# Reading a nanobody interface on a DUF4286 family protein

The target is a DUF4286 family protein from Hyphomicrobiales, possibly a single domain of it.

Target sequence: MEKKAYKFVVLTNAVEGRDGEFNDWYSGTHVPDVLAVPGIVKAERFELANVQRSTLPLPYRYLAIYEIETDDLKSVSDEIGKRAGTDAMVLSSAMAQEKLAAIFKPL

Starting nanobody (VHH) sequence: EVQLVESGGGQVETGGSLRLSCQASGSIDGIKAFAWFRQRPGKEREFVATILARNDKTTYGSSVKGRFTISRDNAKSTVYLQMNSLKPEDTAVYYCYANRGKDQSWGQGTQVTVSS

Predicted starting complex, target first:
Amino acid sequence: MEKKAYKFVVLTNAVEGRDGEFNDWYSGTHVPDVLAVPGIVKAERFELANVQRSTLPLPYRYLAIYEIETDDLKSVSDEIGKRAGTDAMVLSSAMAQEKLAAIFKPL
Amino acid sequence: EVQLVESGGGQVETGGSLRLSCQASGSIDGIKAFAWFRQRPGKEREFVATILARNDKTTYGSSVKGRFTISRDNAKSTVYLQMNSLKPEDTAVYYCYANRGKDQSWGQGTQVTVSS
């Protein structure tokens, strides 16, 4: 079976006034827990830059990009869903509920 | 419960190197990952590096990538941060962090000062 490389992109906000708590949890706890999922091989985090091509308010301040290498994408996706909210992948109340997550395949 | 004690901080000139150590003790068998964070004067605490306990995968903050290396010595229950090519903007209190799932532990921090 041939493994393929995917990007898992997650856009989030912190609950107002709780960015410090959110970032401590996300970088110190969440990223390691996601990297523990078999098939996830890399993680990077970003914050919305001060320079943008849009003058409209942008809906998300934080970005996480994970790289997935797998021959069974559904299995990786299902494992994330299975772990989220459990002791294997504790979630923080400092993360705002509205978020956007998507997996992109190579062209 | 996990106790974390940092050491190795101090003053160094620009371009120099320091190695920070973090000794873990207590209920260490459940640790999933170690990390280093830092807090620069007047700034929020920021992520520096993490290492997973299971497979030693590492992730670095963009401002330190290529200059800092996180590592561990499992036999000594110690996590290291090797800091090379230090810059004045690396001046900060550096904190060791351990993630055990539902609980997390922070060290008290160690001061690193990089002079011009």

The site centres on a helical stretch of the target from Asp24 to Ala36. It extends to Ile40, the strand from Val41 to Glu44, and a loop from Asp87 to Val90. Numbering runs sequentially along each chain and follows no antibody scheme.

All structures and binding effects here are computed, and none has been measured. Each candidate is a single nanobody mutation made on the reference, the best design so far, and compared with it.

## Thr50Ile

Problem: The first reference is the starting design. What does Thr50Ile in CDR2 do?

Solution: Predicted affinity falls sharply, and the reference stands. Thr50 only grazes the target's Pro32, and with isoleucine no reliable binding pose emerges. The larger, nonpolar side chain may fit poorly here.

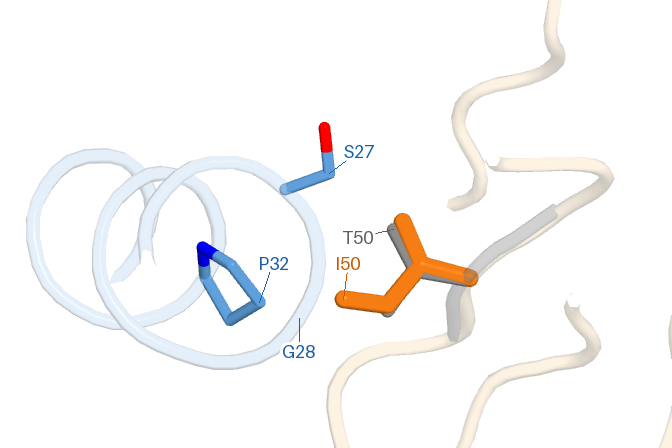
Thr50Ile is overlaid on the reference pose, with the old side chain gray, the new one orange, and target Ser27, Gly28 and Pro32 blue. Each close-up shows one of several predicted models, with close polar atoms joined by dashes; the text goes by what most predictions agree on, which may be fewer bonds.

## Arg54Ser

Problem: How does Arg54Ser, also in CDR2, compare?

Solution: Predicted affinity rises greatly, making this candidate the reference. Neither side chain holds a steady contact with the target, so contacts do not explain the gain. Shedding a long, charged side chain may help the loop settle.

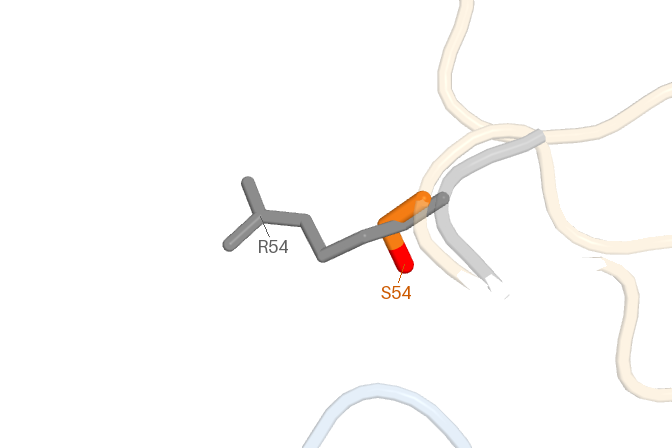
Arg54Ser is shown with no target residue near enough to draw.

## Lys102Tyr

Problem: What follows from Lys102Tyr in CDR3?

Solution: A large fall in predicted affinity follows, and the mutation is dropped. Lys102 lies against the target's Asp87 and forms a salt bridge with it. The tyrosine candidate has no dependable pose, perhaps because a rigid ring is hard to accommodate beside that loop.

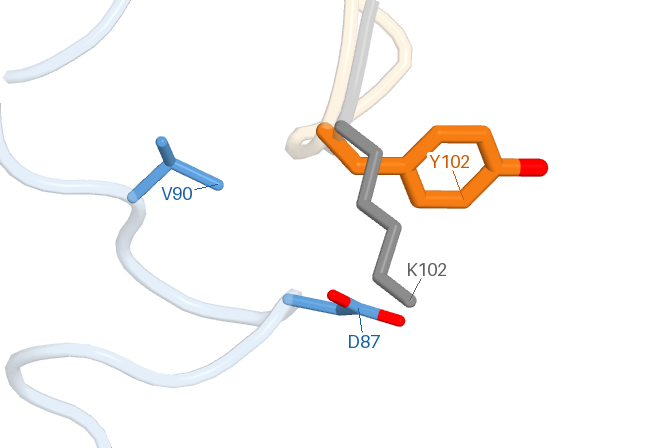
Lys102Tyr is overlaid on the reference pose near target Asp87 and Val90.

## Gly101Ile

Problem: Gly101Ile adds a branched side chain to CDR3. What is the effect?

Solution: Predicted affinity stays about level, so glycine remains. Gly101 brushes the target's Asp87 and Val90, whereas isoleucine packs against Asp87. Losses elsewhere may offset this: the nanobody's Lys102 gives up its salt bridge to Asp87, and its Lys32 a hydrogen bond to the target's Ala88 backbone.

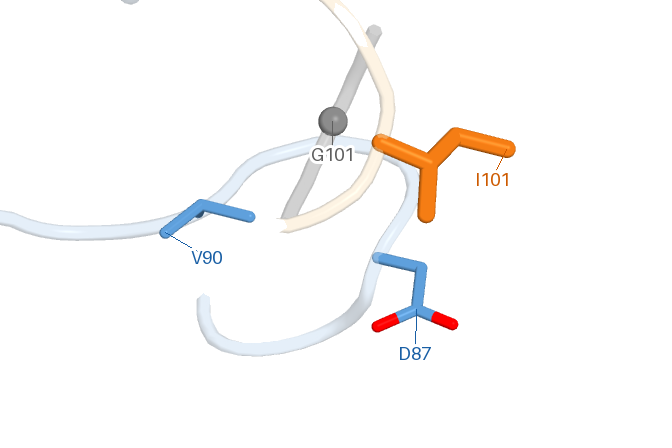
Gly101Ile is shown beside target Asp87 and Val90.

## Tyr97Asp

Problem: How does the design respond to Tyr97Asp in CDR3?

Solution: Predicted affinity falls steeply, and the reference is unchanged. Tyr97 rests on the target's Gly28 and hydrogen-bonds to its Thr29, while the aspartate candidate finds no convincing pose. A negative charge is plausibly unwelcome near a helix that carries the target's Asp24.

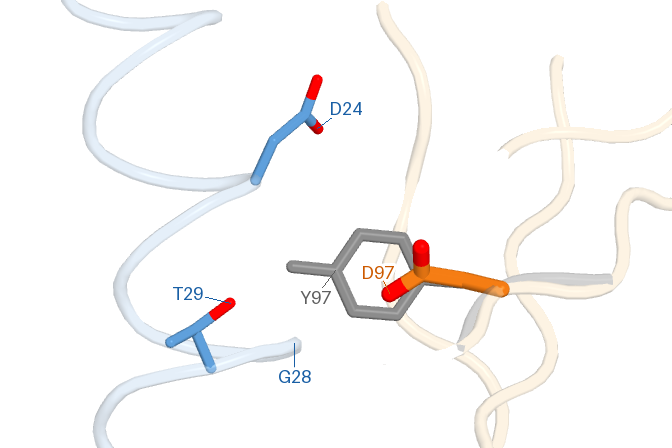
Tyr97Asp is overlaid on the reference pose near target Asp24, Gly28 and Thr29.

## Thr50Ile with Ser54

Problem: What does Thr50Ile do now that the nanobody carries Ser54?

Solution: Predicted affinity falls, so threonine stays. In this reference Thr50 packs against the target's Pro32, and isoleucine reaches its Gly28 as well. The extra contact brings no benefit, which suggests that added bulk or the lost hydroxyl costs more than it returns.

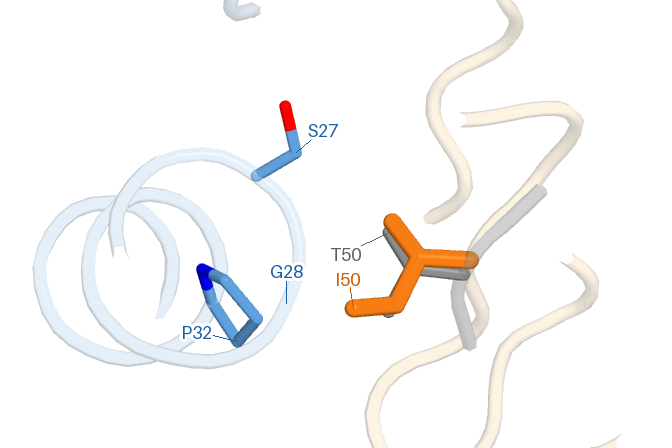
Thr50Ile is shown beside target Ser27, Gly28 and Pro32.

## Thr50Lys

Problem: And how does Thr50Lys fare?

Solution: The fall in predicted affinity is large, and the candidate is set aside. Threonine's fit against the target's Pro32 gives way to a complex with no trustworthy pose. Lysine probably brings too much length, along with a charge, to a largely nonpolar patch.

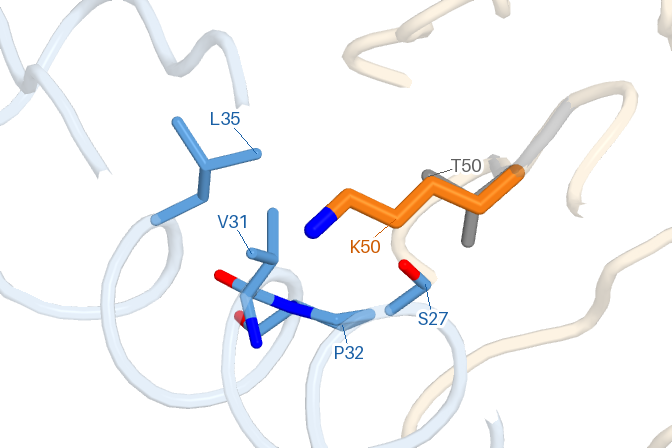
Thr50Lys is overlaid on the reference pose near target Ser27, Val31, Pro32 and Leu35.

## Lys32Arg

Problem: Lys32Arg exchanges one positive side chain for another in CDR1. What results?

Solution: Predicted affinity rises, and Arg32 joins Ser54 in the reference. Lysine forms a salt bridge with the target's Asp33 and hydrogen-bonds to the backbone of its Asp87 and Ala88. Arginine keeps the Asp33 and Asp87 interactions and packs against Ala88 instead. Its broad guanidinium group may span helix and loop better, even though the nanobody's Thr50 loses its packing on target Pro32.

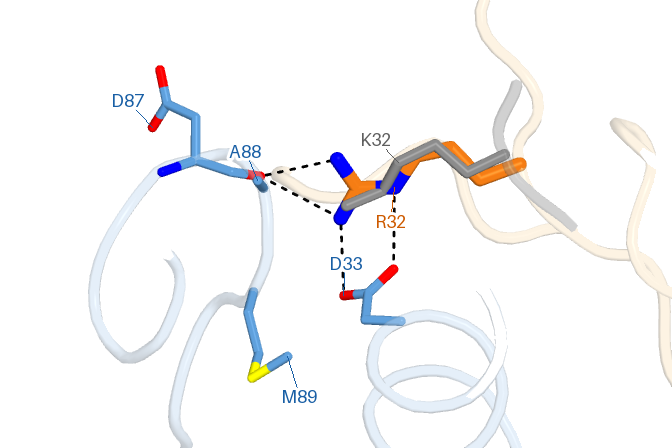
Lys32Arg is shown among target Asp33, Asp87, Ala88 and Met89.

## Leu52Val

Problem: What comes of shortening a CDR2 side chain with Leu52Val?

Solution: A rise in predicted affinity makes this the reference, now carrying Arg32, Val52 and Ser54. Both leucine and valine sit against the target's Pro32 and Leu35, so the new contacts lie with their neighbours. The nanobody's Thr50 regains Pro32, its Asn55 hydrogen-bonds to the Leu35 backbone, and its Lys57 packs against Leu35. The shorter side chain seems to let CDR2 lie closer to the helix.

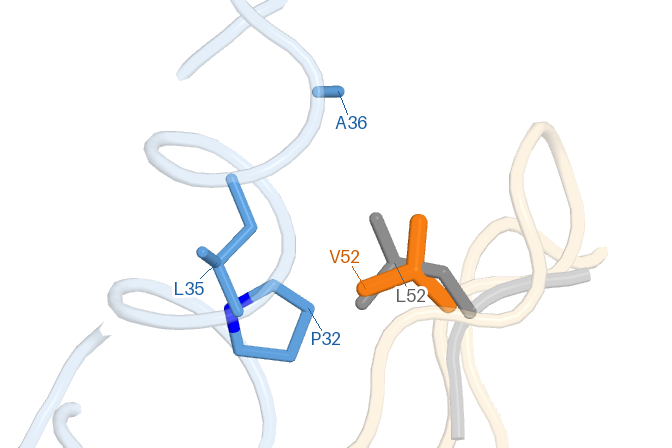
Leu52Val is shown beside target Pro32, Leu35 and Ala36.

## Ser54Trp

Problem: What is the effect of Ser54Trp in CDR2?

Solution: Predicted affinity falls, and serine is retained. Ser54 just reaches the target's Ala36, while tryptophan packs against it. Together with the earlier arginine, this suggests that large side chains suit the position poorly, even when they add contact.

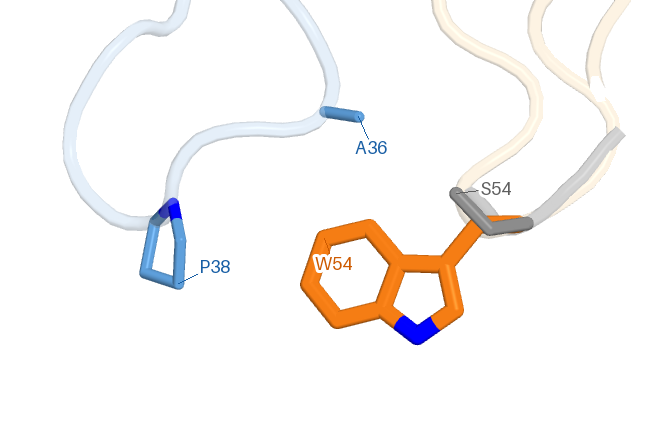
Ser54Trp is shown near target Ala36 and Pro38.

## Lys57Arg

Problem: How does Lys57Arg in CDR2 compare?

Solution: There is little change in predicted affinity, so lysine stays. Both side chains lie along the target's Leu35 and Val41, but only lysine hydrogen-bonds to its Ile40 backbone. That bond appears dispensable, at least while the packing is preserved.

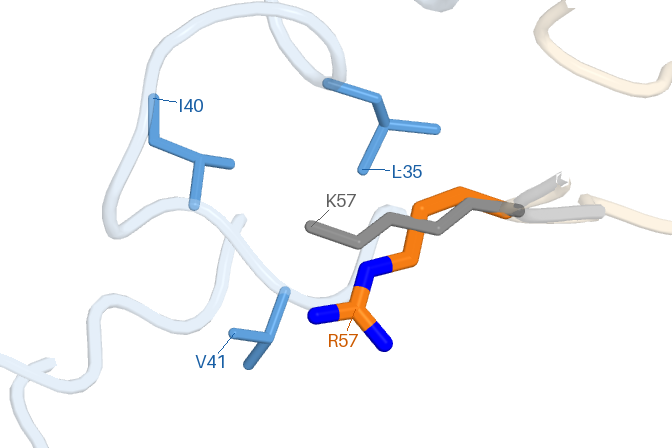
Lys57Arg is shown beside target Leu35, Ile40 and Val41.

## Gly101Ser

Problem: What does Gly101Ser do in CDR3?

Solution: Predicted affinity holds steady, and the mutation is not carried forward. Glycine here skims the target's Thr29 and Val90, and serine skims its Asp87 and Val90. The nanobody's Arg32 and Lys57 lose their packing on target Ala88 and Leu35, respectively, without evident cost. Position 101 looks peripheral.

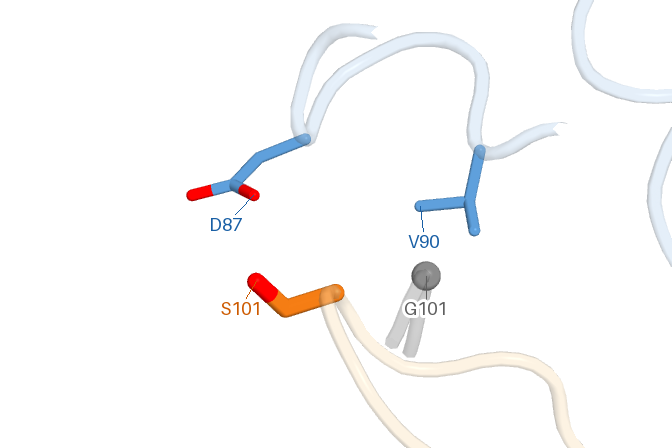
Gly101Ser is shown near target Asp87 and Val90.

## Tyr97Ser

Problem: Tyr97Ser removes an aromatic ring from CDR3. How does the candidate fare?

Solution: Predicted affinity is essentially unchanged, and the reference keeps tyrosine. Serine gives up the contacts with the target's Gly28 and Thr29, while the nanobody's Gln104 gains a possibly compensating hydrogen bond to the target's Asp24 backbone. This points to charge as aspartate's problem, although that mutation was made on an earlier reference.

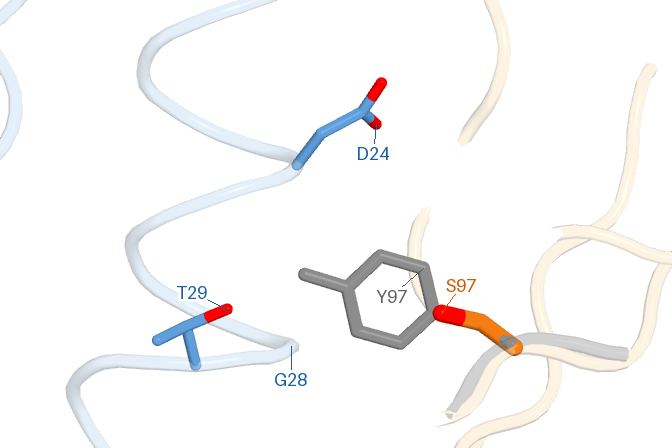
Tyr97Ser is shown near target Asp24, Gly28 and Thr29.

## Thr59Pro

Problem: What follows from Thr59Pro in CDR2?

Solution: The candidate roughly matches the reference in predicted affinity and does not replace it. Thr59 lightly touches the target's Val31, Leu35 and Ala43, whereas proline packs against Leu35. The nonpolar ring seems compatible with this patch but offers no net gain.

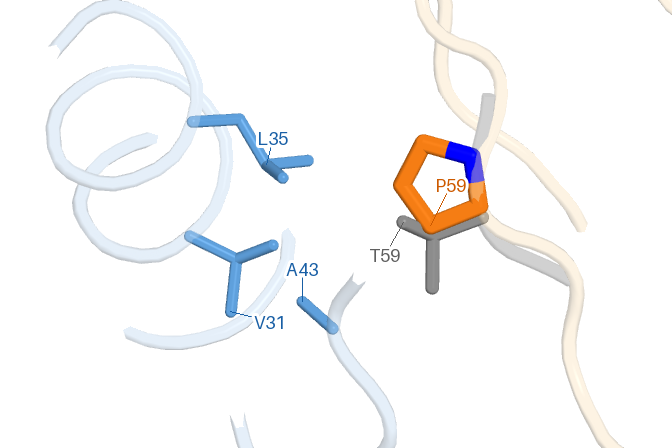
Thr59Pro is shown beside target Val31, Leu35 and Ala43.

## Tyr97His

Problem: How does the design respond to Tyr97His in CDR3?

Solution: Predicted affinity hardly moves, so Tyr97 remains. Histidine still covers the target's Gly28 but loses the hydrogen bond to its Thr29, which the nanobody's Gln104 now supplies. The nanobody's Lys57 also slips off target Leu35. As with serine, a neighbour may be making up for tyrosine.

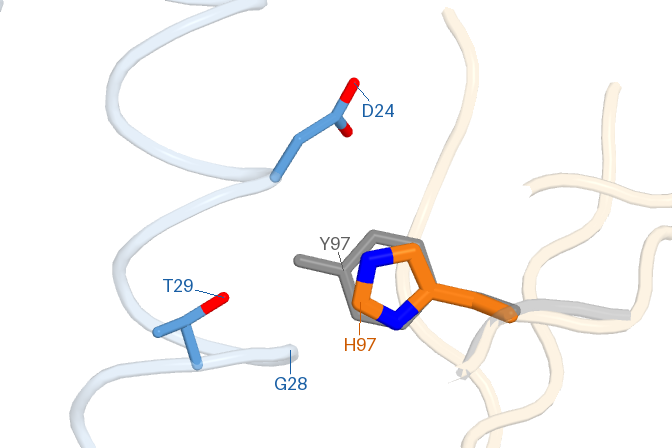
Tyr97His is shown near target Asp24, Gly28 and Thr29.

## Ser54Gly

Problem: What happens when Ser54Gly removes this CDR2 side chain?

Solution: Predicted affinity stays much the same, and serine is kept. Its faint contact with the target's Ala36 disappears with glycine, suggesting that neither this contact nor the hydroxyl contributes much.

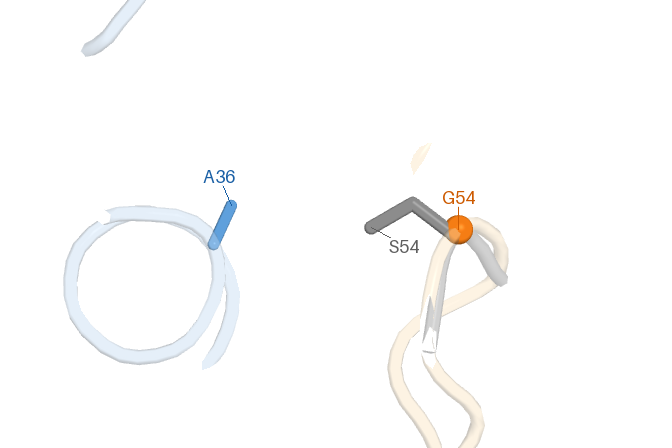
Ser54Gly is shown near target Ala36.

## Lys102Ile

Problem: What is the effect of Lys102Ile in CDR3?

Solution: No clear shift in predicted affinity appears, and lysine stays. Isoleucine loses the salt bridge to the target's Asp87 and only grazes that residue. The bridge thus seems optional in this reference. Tyrosine's result may reflect its shape or the earlier reference on which it was made.

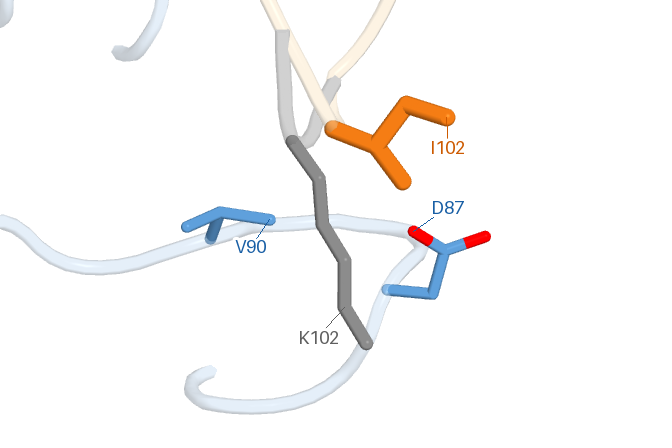
Lys102Ile is shown beside target Asp87 and Val90.

## Ser54Thr

Problem: Ser54Thr adds a methyl group in CDR2. What results?

Solution: Predicted affinity is about equal, leaving the reference as it is. Threonine, like serine, makes only glancing contact with the target's Ala36, so there appears to be room for this modest growth.

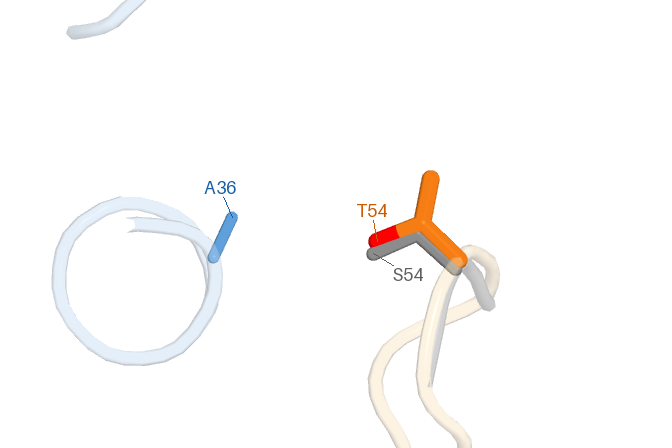
Ser54Thr is shown near target Ala36.

## Ser54Asp

Problem: How does Ser54Asp, which adds a negative charge to CDR2, compare?

Solution: Predicted affinity again holds level, and Ser54 remains. Aspartate loses serine's light touch on the target's Ala36 and makes no lasting contact. Across the residues tried here, small size seems to matter more than specific chemistry.

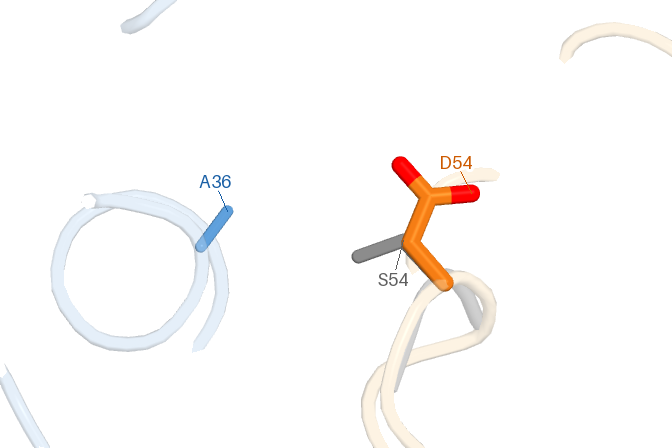
Ser54Asp is shown near target Ala36.

## The final design

The best design combines Lys32Arg, Leu52Val and Arg54Ser. Its predicted affinity is far above that of the start, and its interface is modelled with confidence.

Final sequence: EVQLVESGGGQVETGGSLRLSCQASGSIDGIRAFAWFRQRPGKEREFVATIVASNDKTTYGSSVKGRFTISRDNAKSTVYLQMNSLKPEDTAVYYCYANRGKDQSWGQGTQVTVSS

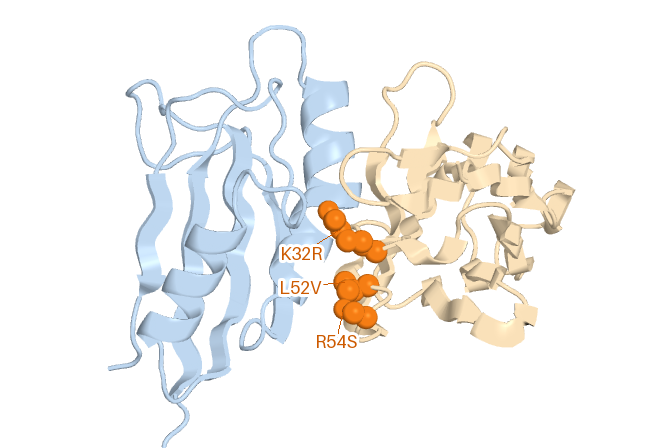
The final complex shows the target in pale blue and the nanobody in pale orange, with the side chains that differ from the start as orange spheres.

## What this target wants from a binder

The predictions favor compact side chains over the target's Pro32 and Leu35, where the nanobody places Ala33, Thr50 and Val52. Nearby, the nanobody's Asn55 hydrogen-bonds to the Leu35 backbone, and lysine or arginine at position 57 lies along target Leu35 and Val41. Nanobody position 54 does best with a small residue.

Positive side chains meet the target's acidic ones. Arginine is preferred to lysine at nanobody position 32, where it links target Asp33 to the Asp87 loop. The nanobody's Arg45 pairs with target Asp24, and its Lys65 with Glu44 despite the nearby target Lys42, though neither position was varied. The bridge from nanobody Lys102 to Asp87 appears replaceable.

The nanobody's Phe37, Phe47, Tyr97, Asn99 and Trp106 cover the target helix from Asp24 to Thr29. Of these only Tyr97 was varied, and serine or histidine serves about as well.

In the nanobody, the predictions argue against isoleucine or lysine at 50, arginine or tryptophan at 54, aspartate at 97 and tyrosine at 102. They favor a close fit of the whole loop over extra contact from a single larger side chain.